User: The target is a bacterial BolA family transcriptional regulator: MNANDIKSILTSVFNPSQIEVVDDSGRHKRHKEAKTHGGGHYSVRIVSEMFAGKTLIERHQMIYQALVMPRPEIHALSIVARIEKEI

The starting minibinder is: MSRPEKLARFIVLMLSHGGPPSEGISPAELEEARRRVPPEVREAVKELVRKKLPDPERQRAAIEFFYYLIYEVFGDNERALEELRRALRRLAAQ

Predicted starting complex, target first:
Amino acid sequence: MNANDIKSILTSVFNPSQIEVVDDSGRHKRHKEAKTHGGGHYSVRIVSEMFAGKTLIERHQMIYQALVMPRPEIHALSIVARIEKEI
Amino acid sequence: MSRPEKLARFIVLMLSHGGPPSEGISPAELEEARRRVPPEVREAVKELVRKKLPDPERQRAAIEFFYYLIYEVFGDNERALEELRRALRRLAAQ
């Protein structure tokens, strides 16, 4: 599972007006014989009207459920979930 | 399972994945939550976060986020907050 997979899942579930998924693991790709690192670090910024009326805890729970957390492919996950009114 | 126990377990889950950022919450809201959450609950949060996250910068962001989260969920509900404090302390001891 990579940033594009995360983006695809969250797009399918939340039909967002804006979504950005950033993977911070890119520099490690240059290691010749480096061990495969564990799951990556991902930052998610998502704007979806499905979060309307949802508290911060509820929005986090909704995203965790959509991604079926915990997952070995995701070592760290930072989430900012908003609606259009809040941006 | 009680609502405070459920929240404590979700806090641990978020910490196991690098902890949350405090971005997207205004500085004023973060400061108000810090002031409104009881000192004993704040200490239980700090102990748990320090145990689970090695990076001081991530620790600070997660602590602020959890104060806001706790205030959002329970406000000034003293009974729920005491139950939460106990749950956080138990999970930190594990």

How does it sit?

Advisor: The binder's first and fourth helices cover a helical patch of the target around Leu56, Ile57, His60 and Tyr64. A binder loop runs along the target strand bearing Leu77, Ser78 and Val80. All structures and binding effects here are computed, with no binder made or tested. Each candidate is compared with the template, the best design so far.

User: What does H17G+E23F do?

Advisor: In the binder's loop, His17 touches target Met69, Pro70 and Ile74 and makes a backbone hydrogen bond with Leu77. Glu23 forms a salt bridge with Arg45 and touches Val80. Predicted binding is sharply reduced, and no reliable pose emerges. Lost packing, a floppier loop or the missing charge could each contribute.

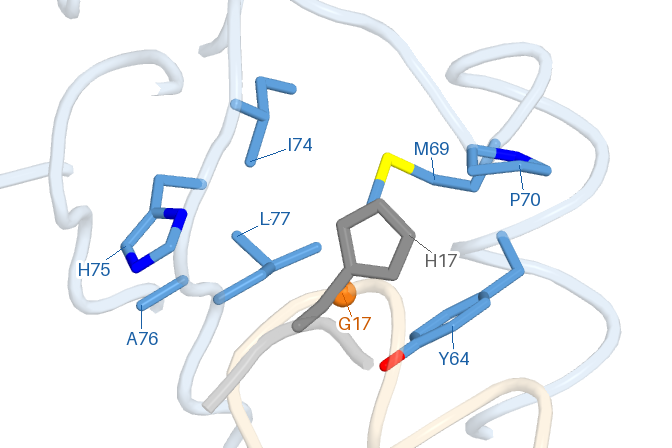
H17G near target Met69, Pro70, Ile74 and Leu77, with the old side chain gray, the new one orange and target residues blue. Here and below, any dashes link polar atoms that lie close in one sampled model; a bond that most other predictions lack is treated as absent in the text.

User: And H17M alone, at that same site?

Advisor: Computed binding goes down. Methionine keeps the backbone bond and the Met69 contact, but trades Pro70 and Ile74 for Tyr64. A ring probably fits this spot better than a flexible chain.

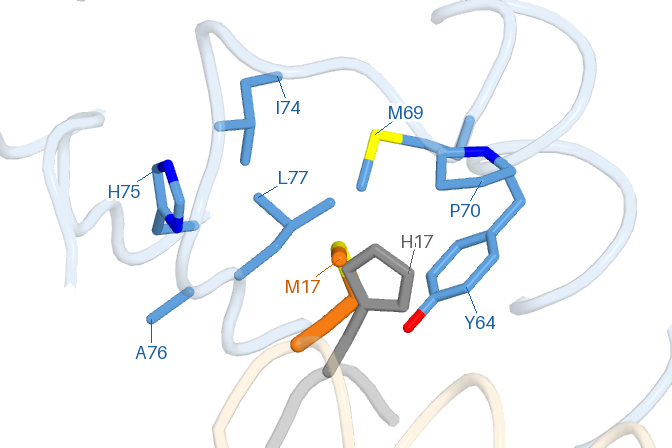
H17M with target Tyr64, Met69, Pro70, Ile74 and Leu77.

User: What about L7F+M14Y in the first helix?

Advisor: Leu7 rests on target Ile57, and Met14 on His60 and Tyr64. The pair is predicted to be strongly deleterious, leaving the binder's placement uncertain. Either larger ring might crowd the target helix.

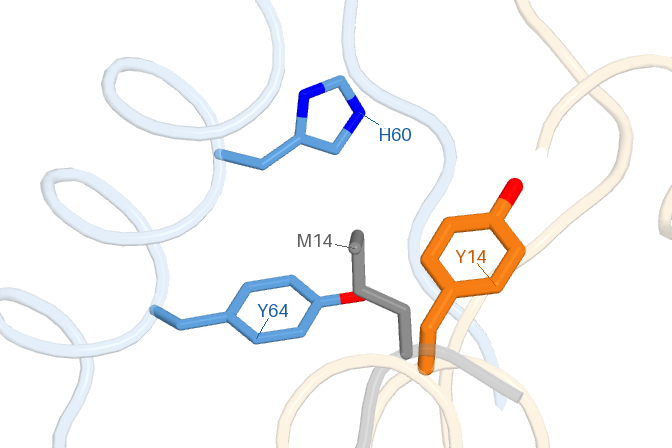
M14Y beside target His60 and Tyr64.

User: How does F10E+L69V fare?

Advisor: Phe10 lies across target Ile57, His60, Gln61 and Tyr64, while Leu69 in the fourth helix meets Leu56 and Ile57. This candidate is far inferior by the score and has no dependable pose. Putting a charge on a largely nonpolar patch while shortening another contact plausibly spoils the packing.

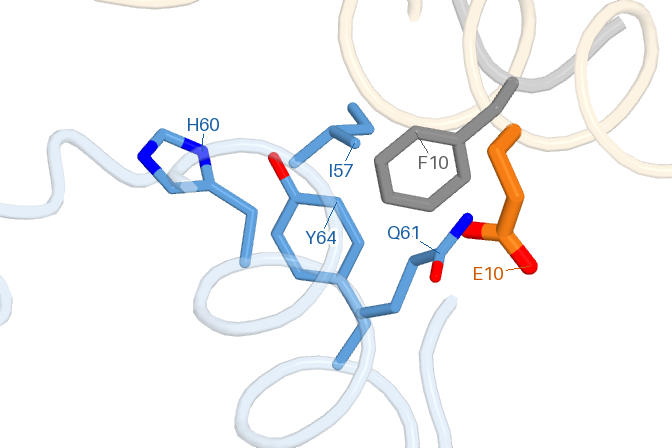
F10E with target Ile57, His60, Gln61 and Tyr64.

User: What happens with L30R?

Advisor: Leu30, in the second helix, has no consistent target contact. Predicted binding is essentially unchanged, and the template stays. Arginine also stays clear of the target, which likely explains this, although binder Pro21 picks up a contact with Ile79.

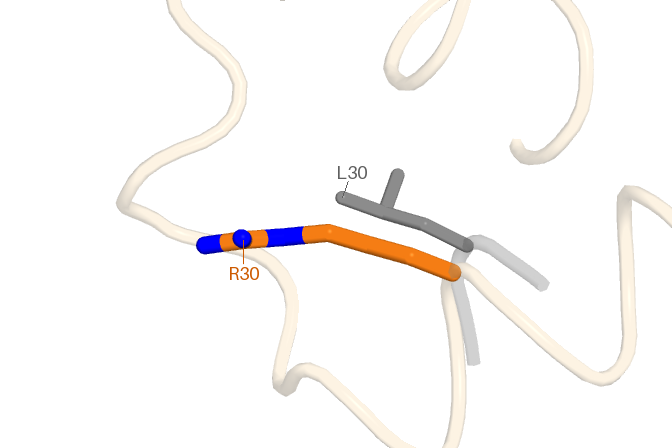
L30R, with no target residue near enough to draw.

User: And E23Q?

Advisor: Glu23 is the loop residue paired with target Arg45 and lying against Val80. The mutation is predicted to destabilize the complex. Glutamine loses the salt bridge and only grazes Val80. Since its size is similar, the charge seems to matter.

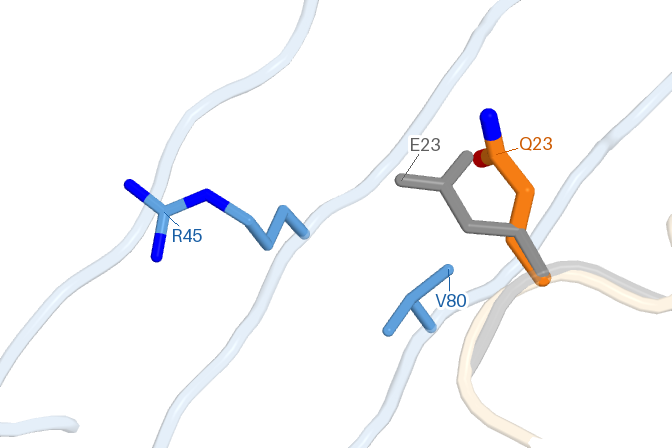
E23Q with target Arg45 and Val80.

User: What does P21N+L30R give?

Advisor: Loop residue Pro21 leans on target Ser78, and Leu30 is away from the interface. Computed binding goes up, making this the new template. Asn21 hydrogen-bonds to Ser78, while Arg30 still has no steady partner. Because L30R alone is neutral, the gain probably comes from giving the serine a polar partner.

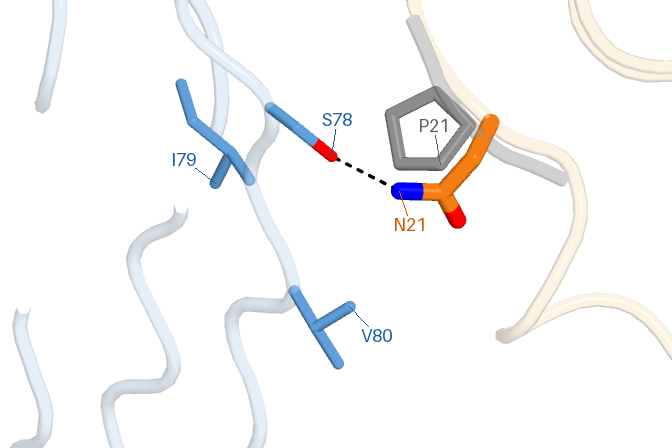
P21N beside target Ser78, Ile79 and Val80.

User: How about F10L+E72I?

Advisor: Phe10 spans the target helix from Ile57 to Tyr64. Glu72, in the fourth helix, touches Thr55 and Leu56 and hydrogen-bonds to the backbone of Leu56 and Ile57. Predicted binding is greatly reduced, with no trustworthy pose. Leucine offers less surface and isoleucine's side chain cannot make those bonds, so either could be responsible.

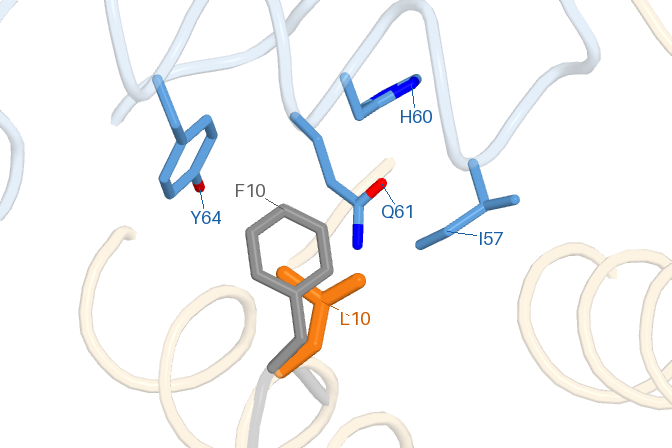
F10L laid onto the earlier design's pose, with target Ile57, His60, Gln61 and Tyr64.

User: And I25L+E72A?

Advisor: Ile25 in the loop touches target Leu56, whose backbone Glu72 engages. The mutations are predicted to destabilize the complex severely, and its arrangement is unresolved. Glutamate probably caps exposed backbone NH groups at the start of the target helix, which alanine cannot do, though I25L may also contribute.

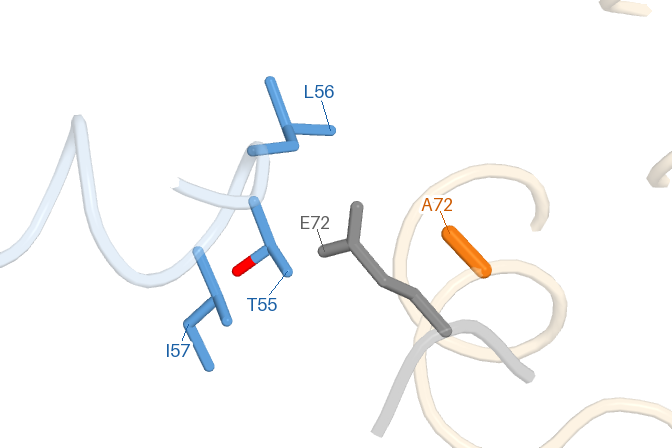
E72A with target Thr55, Leu56 and Ile57.

User: What of F65L+E72K?

Advisor: Phe65, in the fourth helix, covers target Leu56 and His60, and Glu72 holds the backbone nearby. Computed binding goes down steeply, and no convincing pose is found. Lysine's positive charge should suit the start of a helix poorly, but the loss of the ring is an equally untested explanation.

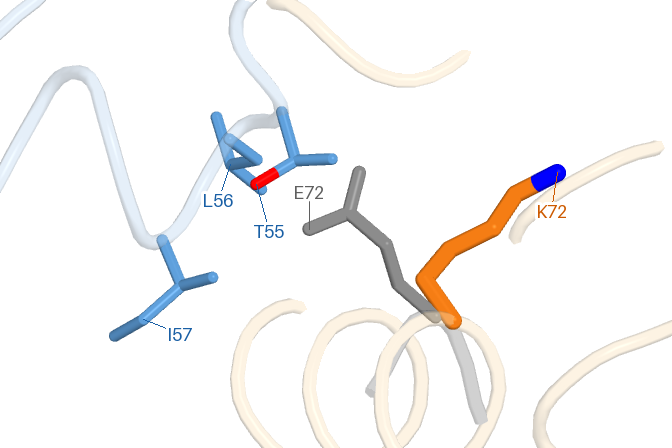
E72K laid onto the earlier design's pose, with target Thr55, Leu56 and Ile57.

User: What comes of V12A+Y68F?

Advisor: Val12 in the first helix has no regular target contact, and Tyr68 in the fourth sits against Leu56. The pair is predicted to be beneficial and joins the template. Phe68 keeps the Leu56 contact, and Ala12 remains off the interface. Dropping the hydroxyl may suit a nonpolar neighbor, but the contacts reveal no cause, and neither mutation is isolated.

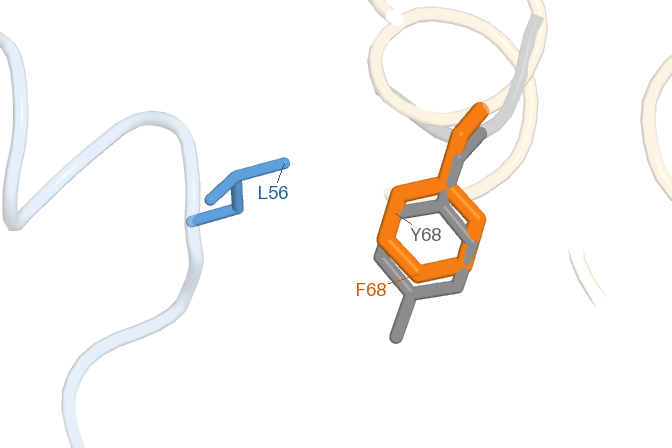
Y68F beside target Leu56.

User: What if F68M follows?

Advisor: Phe68 presents its ring to target Leu56. The replacement is far inferior by the score. Methionine hardly reaches Leu56, and binder Ile25 loses its contact there too. An aromatic ring appears to hold this cluster together.

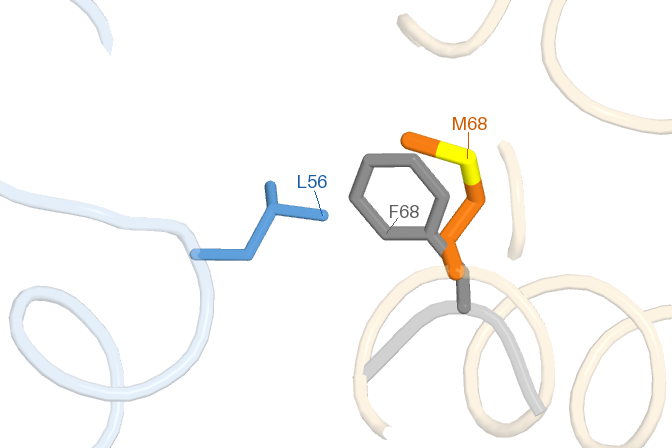
F68M beside target Leu56.

User: And I25F?

Advisor: Ile25 shares target Leu56 with Phe68. Predicted binding is reduced. Phe25 still touches Leu56, but Phe68 no longer does, suggesting that the added ring displaces its neighbor.

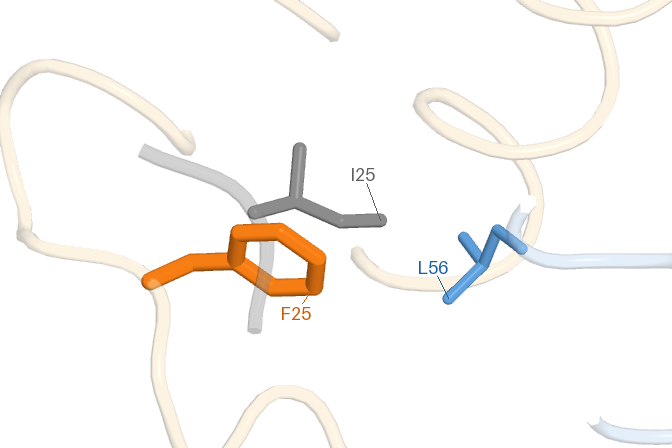
I25F beside target Leu56.

User: How does L13E+F65M do?

Advisor: Leu13 in the first helix contacts target Tyr64 and Pro70, and Phe65 contacts Leu56 and His60. Together the mutations are predicted to be highly deleterious, with no credible docking. A charge against nonpolar rings and the loss of a flat packing surface are both plausible causes.

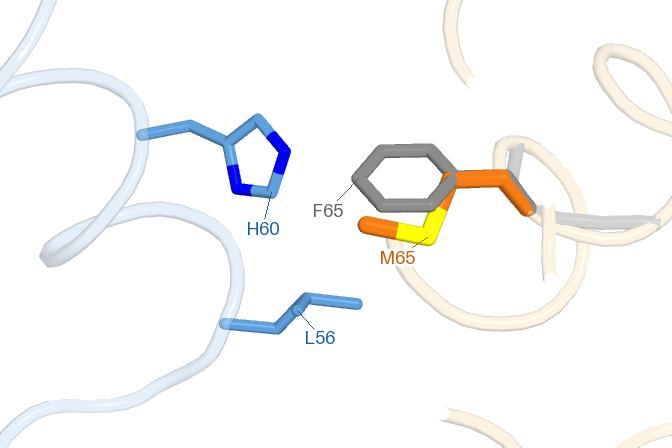
F65M laid onto the earlier design's pose, with target Leu56 and His60.

User: What about N21I+E72S?

Advisor: Asn21 hydrogen-bonds to target Ser78, and Glu72 to the backbone of Leu56 and Ile57. Computed binding goes down a long way. Ile21 lies against Ser78 and Val80 without the bond, and Ser72 has no stable contact. Binder Val73 also leaves Ile57, though Met14 gains contact with His60. Losing both sets of hydrogen bonds likely outweighs the new packing.

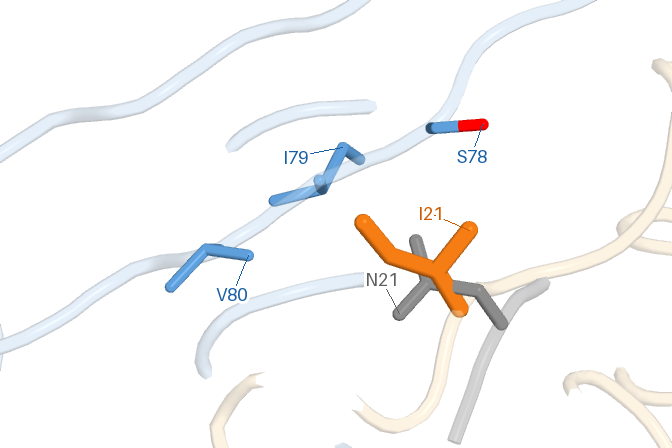
N21I with target Ser78, Ile79 and Val80.

User: And G24E?

Advisor: Gly24 in the loop only brushes target Arg82. This mutation is predicted to stabilize the complex and is kept. Glu24 reaches Leu56, His60 and Val80, hydrogen-bonding to His60 and the backbone of Ala81. Binder Glu23 also gains a backbone hydrogen bond to Arg82. The new side chain seems to fill vacant space between the target's helix and strand.

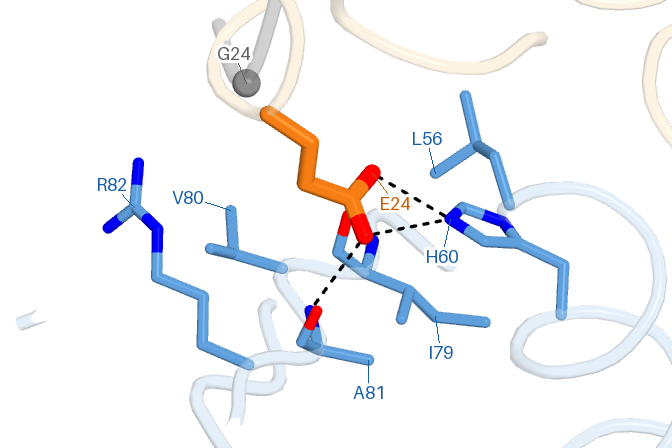
G24E with target Leu56, His60, Val80, Ala81 and Arg82.

User: Which design is best overall?

Advisor: The one carrying V12A+P21N+G24E+L30R+Y68F, which is far superior to the start by the score and has a confidently predicted interface: MSRPEKLARFIALMLSHGGPNSEEISPAEREEARRRVPPEVREAVKELVRKKLPDPERQRAAIEFFYFLIYEVFGDNERALEELRRALRRLAAQ

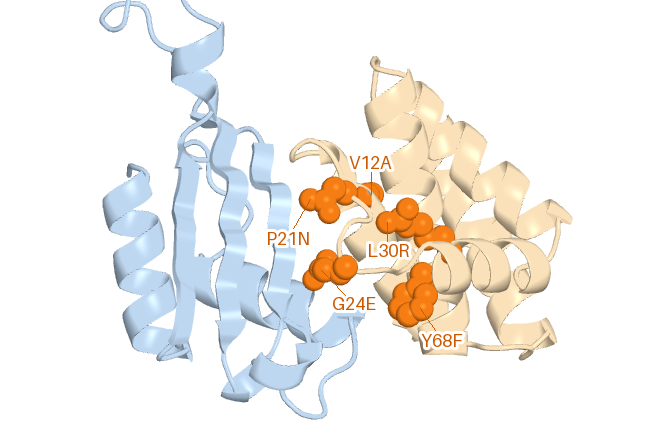
The final complex, with the target pale blue, the binder pale orange and side chains that differ from the start as orange spheres.

User: So what does this target want from a binder?

Advisor: The predictions favor nonpolar cover over the target's helical patch. Binder Phe10, Leu13 and Met14 gather around Tyr64, while Ile25, Phe65, Phe68, Leu69 and Val73 surround Leu56 and Ile57. Position 68 does best with an aromatic ring, and position 25 prefers isoleucine to phenylalanine.

They also favor well-placed polar groups: Asn21 for target Ser78, Glu24 for His60 and the Ala81 backbone, and Glu72 for the start of the target helix. Histidine is preferred to methionine at 17. Glutamate is preferred to glutamine at 23, although the final model shows it with Val80 and Arg82, without the Arg45 salt bridge.

The predictions argue against replacing Glu72, removing the rings at 10 and 65, enlarging 7 and 14, or putting charge at 10 or 13. Those warnings all rest on paired mutations, so each position's share is uncertain.